# A nanobody against a plasmid stabilization protein

A leucine lies on the face of a helix, with isoleucines on one side and an asparagine and glutamates on the other. It marks the meeting of greasy and polar surfaces on the target, a plasmid stabilization protein from Saprospirales, of which the sequence used here may be a single domain.

Target sequence: MAGTYTVTVTPSAIADLQEALNYIAENQSLTSANSIQDEILNAIERLEKMPESHPPVRETHDVVGTKYRRIIAGNYRIIYQVDELRPEVFVIRILHVKRGPDFVRGALL

Starting nanobody: QVQLVETGGGLVQPGGSLRLSCTASGFLFGFYALTWYRQAPGKQRELVAVIGLSGSKTNYTDSVRGRFTISRDNTKNMVYLQMNSLKPEDTAVYYCNVHGGDSWGQGTQVTVSS

Here is the predicted structure of the unmutated complex.
């Protein structure tokens, strides 16, 4: 069902995003924070179409298969699930790409 | 968090039009799909329209399709419901919310009556 998914950003993903933006604003600049916010938003909007075309989260694949998928925006990994039946996409977490495997597994499992 | 205030309701004759506005406050407005709901006296709150993050994906309950139009302006943190060809059955308090949200404003009363 191409081009018809409703995208919901979950409370946990909103909290992740707020934490990232606050950190960037405090440690770099407000301009940098606004730039990454726009990049993340644009990436999330693309999930309205063909959300299953993006790779699964490698760190959890051996446990849950393709349950979690991800796209990249700047230095952030946007992790989401797809419900094909509704059809809906749920953005679960927004994590810095340098987070180690144990952190990623802990955030999702 | 996004906080939402509804305006634009009023009394209108059948066949008339109204435009509802919803003002959001919150720096992450663009990250939310937004929904208009309505609740008539003695009835359950029902979904009216949904708009996706970019504004390009919309959906409507069958009874309003073709008559109502949801839109958004992310630069102003606003969502709108243009209601045309109003019928007495459209009489209700109208609410806007983030899609799936559980926090409700006071709503805005729409009354369609001769």
């Amino acid at each position: 069902m191409a081009g018809t998914y409703t995208v919901t950003v979950t409370p946990s993903a909103i909290a992740d995003l707020q934490e990232a933006l606050n950190y960037i604003a405090e440690n770099q600049s407000l301009t940098s924070a606004n730039s990454i916010q726009d990049e993340i938003l644009n990436a999330i909007e693309r999930l309205e179409k063909m959300p299953e075309s993006h790779p699964p989260v490698r760190e959890t694949h051996d446990v849950v298969g393709t349950k979690y998928r991800r796209i990249i925006a700047g230095n952030y990994r946007i992790i989401y699930q797809v419900d094909e039946l509704r059809p809906e996409v749920f953005v679960i977490r927004i994590l810095h790409v340098k987070r180690g495997p144990d952190f990623v597994r802990g955030a999702l499992l | 968090q996004v906080q939402l205030v509804e305006t634009g309701g009023g009394l209108v004759q059948p066949g008339g039009s109204l435009r509802l506005s919803c003002t959001a406050s919150g720096f992450l407005f663009g990250f939310y799909a937004l929904t208009w709901y309505r609740q008539a006296p003695g009835k359950q709150r029902e979904l009216v329209a949904v708009i996706g993050l970019s504004g390009s994906k919309t959906n409507y309950t069958d009874s309003v399709r073709g008559r109502f139009t949801i839109s958004r302006d992310n630069t102003k943190n606003m969502v709108y419901l243009q209601m045309n060809s109003l019928k007495p059955e459209d009489t209700a308090v109208y609410y806007c919310n983030v899609h799936g949200g559980d926090s409700w404003g006071q709503g805005t009363q729409v009354t369609v009556s001769s």

All structures and binding outcomes here are predicted by computation, and none is measured. Numbering runs sequentially along each chain, not by an antibody scheme. Each mutant is made from the best design so far, the incumbent, and compared with it. Swaps are always in the binder, and the partners they touch belong to the target.

## The helical patch and the first strand

The first mutant, L28S+F31E, alters CDR1, where Leu28 rests against target Ile14 and Leu17, and Phe31 lies among Leu17, Gln37, Ile40, Leu41 and Ile44. Carrying these swaps, the modelled complex appears far less stable than the incumbent. No reliable binding geometry emerges, probably because a small hydroxyl and a charged carboxylate are poor partners for a hydrocarbon surface.

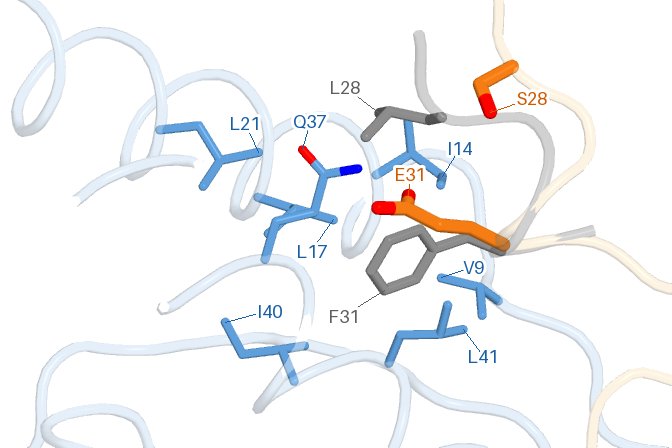
L28S+F31E overlaid on the incumbent's pose near target Ile14, Leu17 and Leu41, with old side chains gray, new ones orange and target residues blue. In every panel, a dashed line is a polar contact in that particular model; the text counts only contacts that most of the models share.

F31I+A33L replaces the same ring, along with Ala33, which only grazes target Val7. This mutant's predicted binding is far weaker than the incumbent's, and it finds no dependable placement. Both swaps are hydrophobic, so greasiness alone seems insufficient: isoleucine may underfill the ring's space, or leucine may crowd the strand.

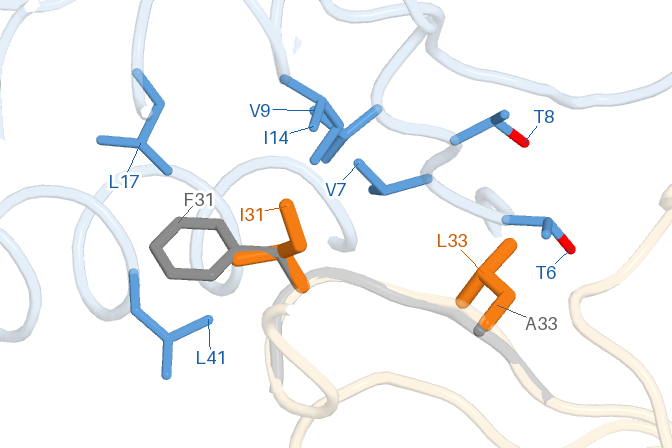
F31I+A33L overlaid on the incumbent's pose near target Val7, Leu17 and Leu41.

K57N changes a CDR2 lysine that lies along target Thr4, Tyr5 and Thr6 and hydrogen-bonds to the Thr4 backbone. For this mutant, predicted binding improves, and it becomes the incumbent. Asn57 touches Thr4 and Glu48 and bonds to the backbone of Tyr5. A short amide may fit this edge more neatly than a long, flexible lysine.

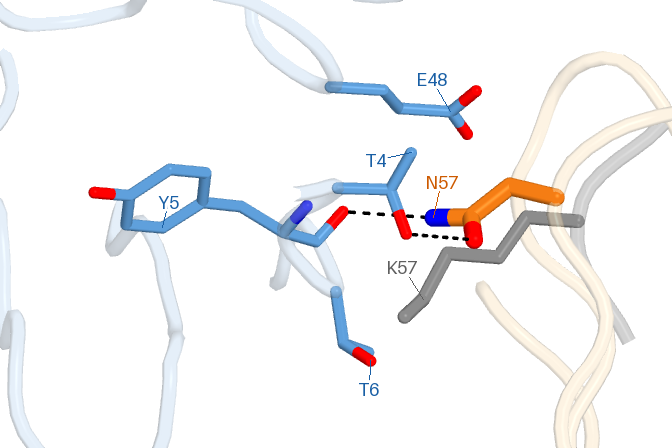
K57N beside target Thr4, Tyr5, Thr6 and Glu48.

Next, F31L+Y32R is examined. Phe31 now reaches target Val9 as well as its helical partners, while Tyr32 leans on Ile14. Predicted binding is greatly diminished, with no trustworthy arrangement of the complex. Losing the flat ring at 31 could be responsible, as could placing a charge beside Ile14.

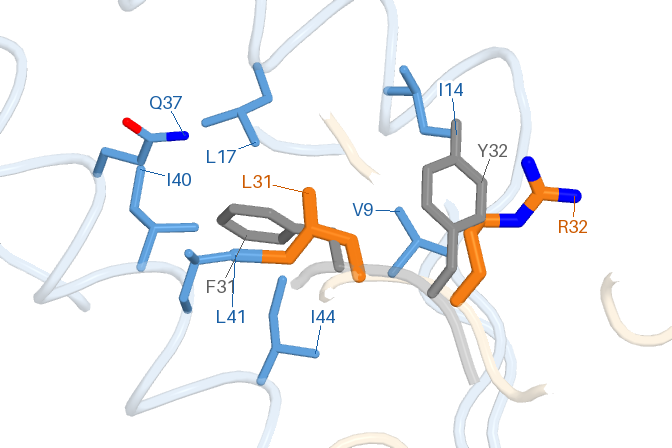
F31L+Y32R with target Val9, Ile14, Leu17 and Leu41.

## The glutamates and the rim of the patch

In S54Q+H99Y, the outgoing serine touches target Glu45 and hydrogen-bonds to Glu48, while the CDR3 histidine meets Thr6 and bonds to Glu88. With both swaps, the modelled complex appears more stable than the incumbent, and both are carried forward. Gln54 lies against Leu41 and Glu45 and bonds to Asn42 and Glu45. Tyr99 keeps the histidine's interactions and also rests against Glu88.

Nearby, binder Ser56 gains a bond to Glu45, Asn57 trades its Tyr5 backbone bond for one to Glu48, and Leu53 leaves Val7. The longer side chains plausibly fit these polar surfaces better, though this mutant cannot divide the credit.

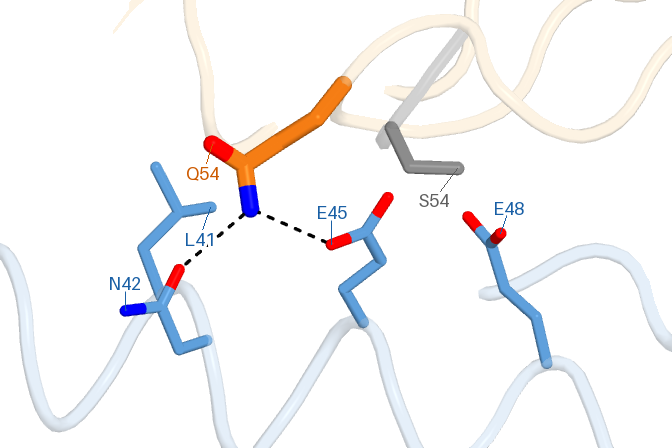
S54Q among target Leu41, Asn42, Glu45 and Glu48.

L28W enlarges a leucine that now contacts target Ile14, Leu17 and Gln18. Its predicted binding is on par with that of the incumbent, which stays in place. Trp28 extends to Leu21, but binder Phe27 loses Gln18 and Asn57 no longer nestles against Glu48. The gain and the losses may cancel.

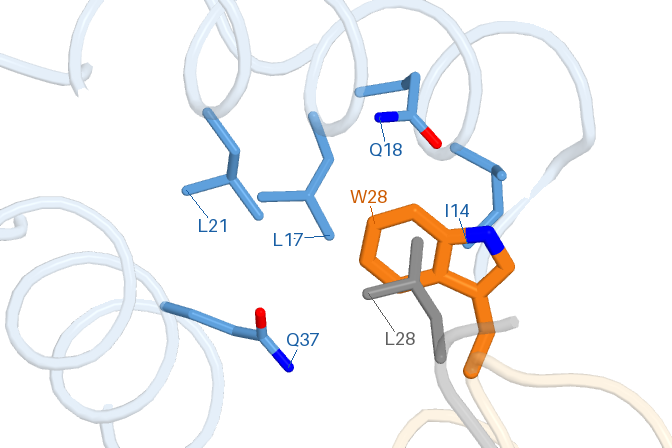
L28W beside target Ile14, Leu17, Gln18 and Leu21.

L28F+G30S replaces that leucine together with Gly30, which hardly reaches target Leu41. For this mutant, computed binding improves, making it the incumbent. Phe28 adds Leu21 to the leucine's partners, Ser30 settles against Leu41, and binder Phe27 again loses Gln18. Since tryptophan reaches the same residues without benefit, the gain could come from the smaller ring's fit, from the serine, or from both.

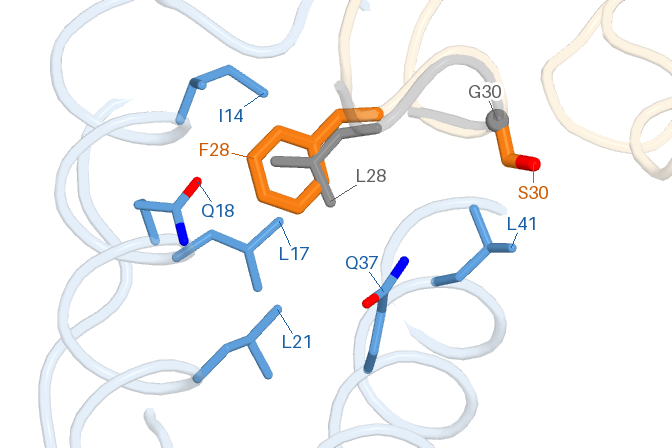
L28F+G30S with target Ile14, Leu17, Leu21 and Leu41.

Y32F+Q54S alters a tyrosine that now just brushes target Ile14, and the glutamine bonded to Asn42 and Glu45. Binding is predicted to be diminished by the pair. Phe32 sits more firmly on Ile14, but Ser54 bonds only to Glu48, and binder Ser56 and Asn57 lose their bonds to the glutamates. Leu53 shifts from Leu41 to Glu45. New contacts from Phe28 to Gln37 and from Asn57 to the Tyr5 backbone apparently do not repay the disturbed network.

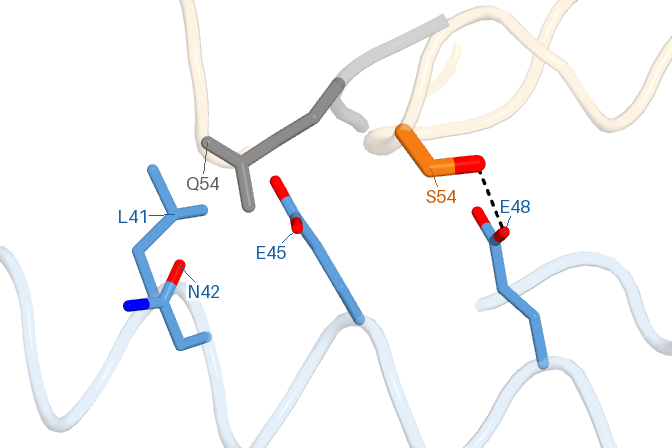
Q54S among target Leu41, Asn42, Glu45 and Glu48.

Y99H+G100N changes the tyrosine lying against target Thr6 and Glu88, and a glycine with no lasting partner. Carrying these swaps, the modelled complex appears less stable than the incumbent. His99 still bonds to Glu88, and Asn100 adds bonds to Thr8 and Glu88. The tyrosine's close fit against Glu88 is lost, however, and may be worth more than exposed hydrogen bonds that compete with water.

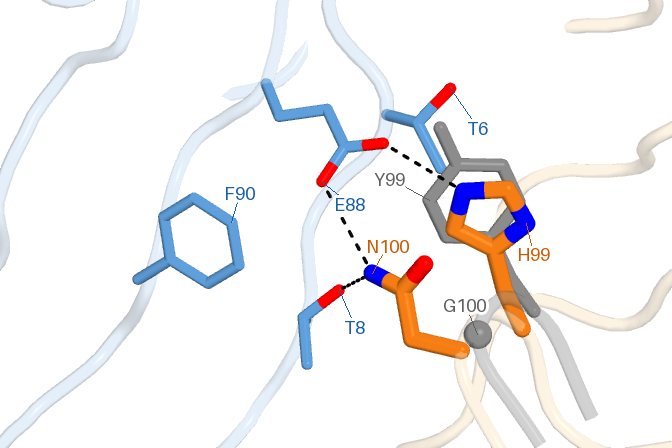
Y99H+G100N facing target Thr6, Thr8 and Glu88.

S30R+Q54S replaces residues that both touch target Leu41, the glutamine also bonding to Asn42 and Glu45. This mutant's predicted binding is weaker than the incumbent's. Arg30 keeps Leu41 and forms a salt bridge with Asp38, while Ser54 touches Glu45 and bonds to Glu48. Binder Phe31 gains Val9, Leu53 moves from Leu41 to Val7, and Asn57 returns to the Tyr5 backbone. Ser56 and Asn57 again lose their glutamate bonds, suggesting that Gln54 helps position its neighbours.

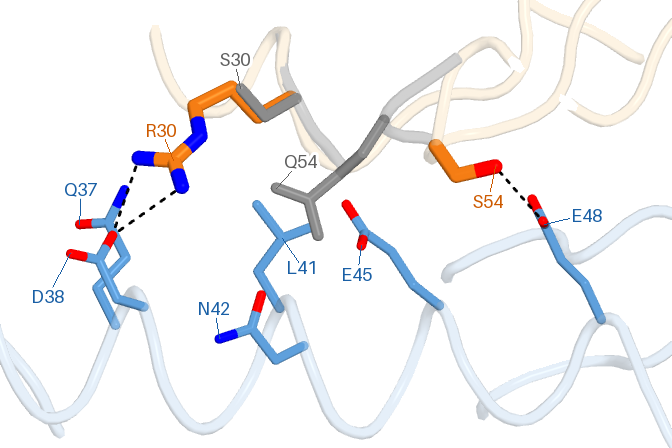
S30R+Q54S with target Asp38, Leu41, Asn42, Glu45 and Glu48.

S30R+Y99H again replaces the serine on target Leu41, this time with the tyrosine on Thr6 and Glu88. For this mutant, predicted binding deteriorates. Arg30 again pairs with Asp38, and His99 retains the Glu88 bond without the tyrosine's snug fit. The salt bridge seems not to offset that loss, although arginine's own effect is not isolated.

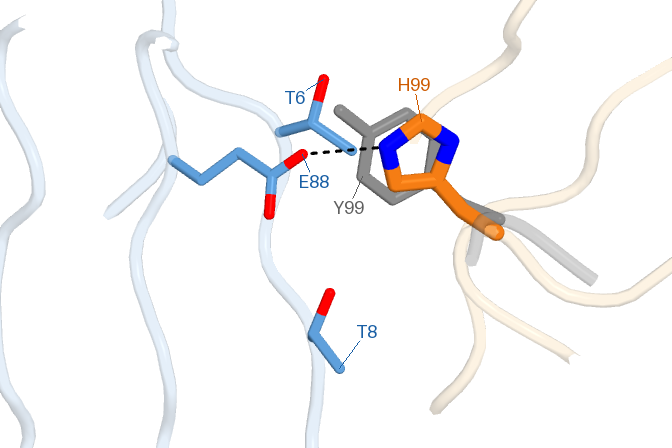
Y99H facing target Thr6, Thr8 and Glu88.

## CDR2 and the surfaces on either side

Here F31M+N57S is examined, replacing the ring between the target's helices and the asparagine that touches Thr4 and bonds to Glu48. Predicted binding falls steeply, and the binder cannot be placed reliably. Flexible methionine may be a poor stand-in for a rigid ring, and serine may fall short of Glu48.

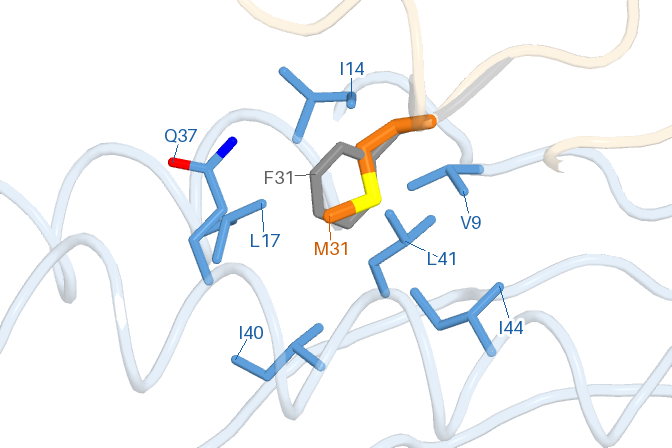
F31M among target Leu17, Ile40, Leu41 and Ile44.

V50Q+Q54T alters a valine at the fringe of target Thr6 and the glutamine spanning Leu41, Asn42 and Glu45. With these swaps, the modelled complex appears far less stable than the incumbent. Gln50 bonds to Thr6, Thr54 holds Glu45 but loses Leu41 and Asn42, and binder Phe31 gains Val9. Threonine's short reach may contribute, but the contacts do not explain so large a drop.

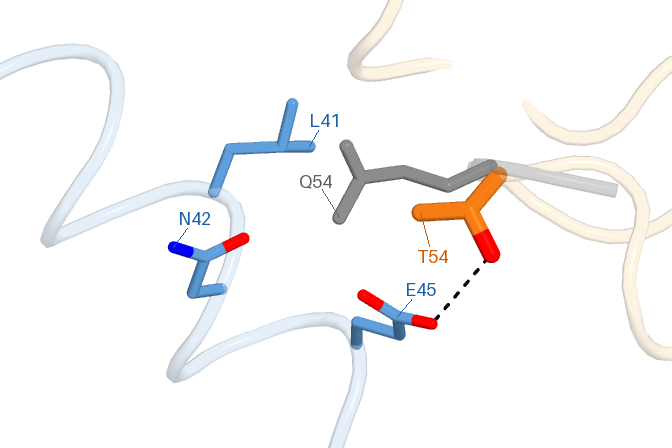
Q54T beside target Leu41, Asn42 and Glu45.

In L53V+S56F, the outgoing leucine lies against target Leu41 and Ile44, with its backbone bonded to Glu48, and the serine bonds to Glu45. Predicted binding is far weaker than the incumbent's, and no convincing complex forms. Valine may be too short for the hydrophobic surface, while phenylalanine puts bulk beside a carboxylate without offering it a hydrogen bond.

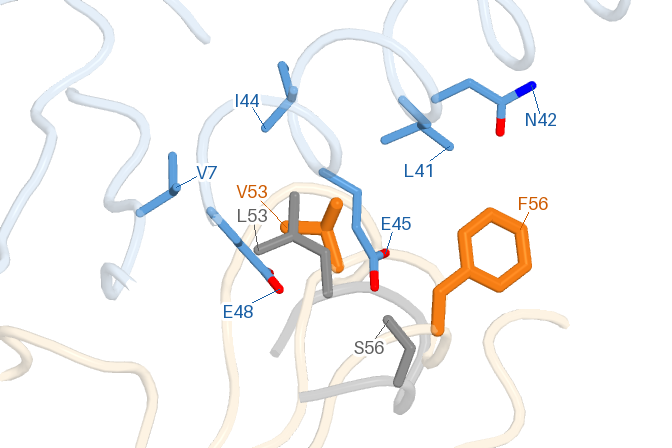
L53V+S56F near target Leu41, Ile44, Glu45 and Glu48.

L53V+N57L shortens the same leucine and replaces the asparagine at target Thr4 and Glu48. For this mutant, computed binding deteriorates sharply, again leaving the binder's position uncertain. The shared valine is suspect, but leucine at 57 also gives up the side-chain bond to Glu48, so neither can be singled out.

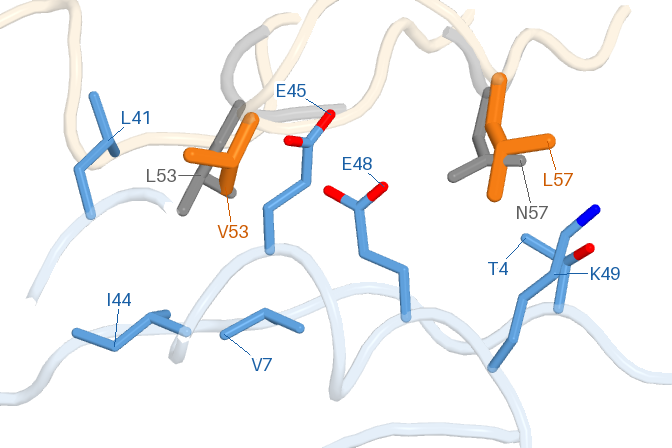
L53V+N57L overlaid on the incumbent's pose near target Thr4, Leu41, Ile44 and Glu48.

Q54M+T58D exchanges the glutamine bonded to target Asn42 and Glu45, and a threonine that skims Met1. Predicted binding is diminished by the two swaps. Met54 touches only Glu45, and Asp58 has no persistent partner. Methionine has roughly glutamine's length but lacks its amide, which suggests that reach alone is insufficient, though the aspartate may also carry a cost.

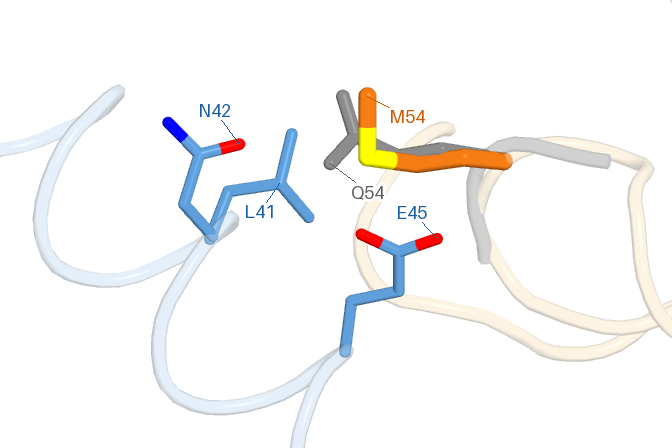
Q54M beside target Leu41, Asn42 and Glu45.

Y99F removes only the hydroxyl from the tyrosine that lies against target Thr6 and Glu88 and bonds to the latter. Carrying this swap, the modelled complex appears less stable than the incumbent. Phe99 touches both partners but cannot make the bond, and binder Ser56 also loses its bond to Glu45. This isolates a benefit of the hydroxyl and, with the histidine mutants, suggests that the position needs both close fit and a donor.

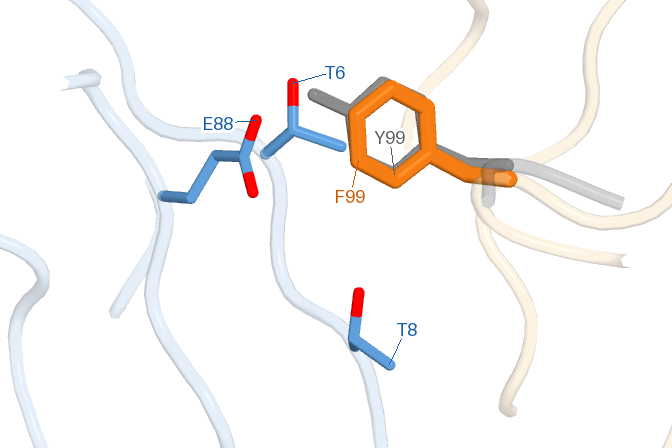
Y99F facing target Thr6, Thr8 and Glu88.

G52D+T58S changes a glycine in faint contact with target Glu48 and the threonine near Met1. This mutant's predicted binding is far weaker than the incumbent's, with no credible pose. Aspartate beside Glu45 and Glu48 could bring both crowding and repulsion, although the serine's share is unknown.

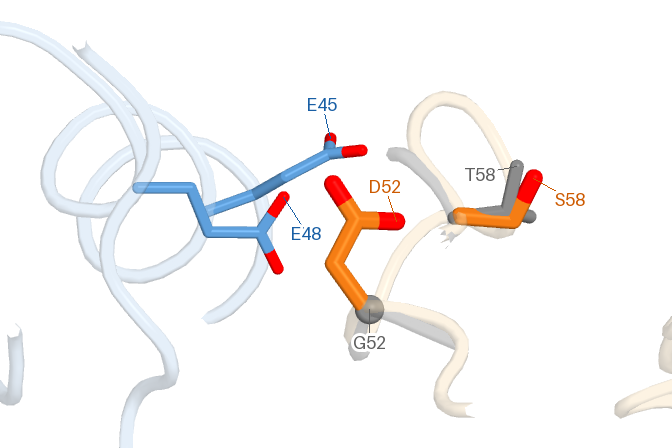
G52D+T58S overlaid on the incumbent's pose near target Glu45 and Glu48.

## The interface as a whole

The best design overall carries L28F+G30S+S54Q+K57N+H99Y. Its interface is modelled with confidence, and it is predicted to bind far better than the starting nanobody.

Final sequence: QVQLVETGGGLVQPGGSLRLSCTASGFFFSFYALTWYRQAPGKQRELVAVIGLQGSNTNYTDSVRGRFTISRDNTKNMVYLQMNSLKPEDTAVYYCNVYGGDSWGQGTQVTVSS

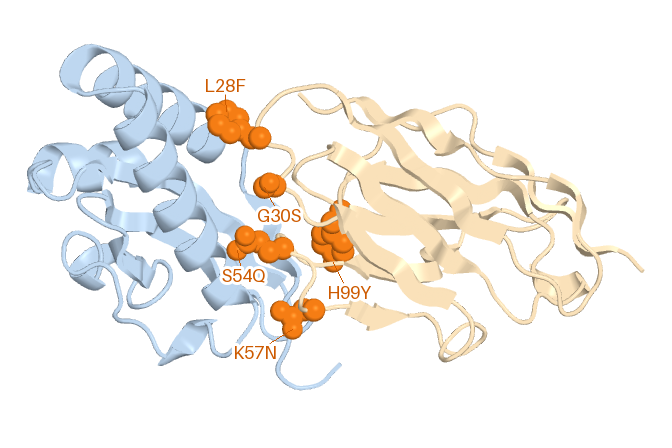
The final complex, with the target pale blue, the binder pale orange and the side chains that differ from the start as orange spheres.

The predictions favor hydrophobic cover for the target's helices. Binder Phe31 lies among Leu17, Ile40, Leu41 and Ile44, and every mutant lacking it fares far worse, though each also carries a second swap. Phe28 extends the cover from Ile14 to Leu21, Ser30 meets Leu41, and Leu53 rests on Leu41 and Ile44.

On the polar side, they favor neutral hydrogen-bond donors of suitable reach: Gln54 for target Asn42 and Glu45, Ser56 for Glu45, and Asn57 for Glu48. At binder position 99 they favor tyrosine, whose ring meets Thr6 and Glu88 and whose hydroxyl bonds to the glutamate.

With the caution that most swaps come in pairs, the predictions argue against losing the ring at 31, shortening 53 or 54, replacing the donors with hydrophobic side chains, and adding an acid beside the target's glutamates. An extra salt bridge or hydrogen bond at the rim does not appear to make up for weakening these central contacts.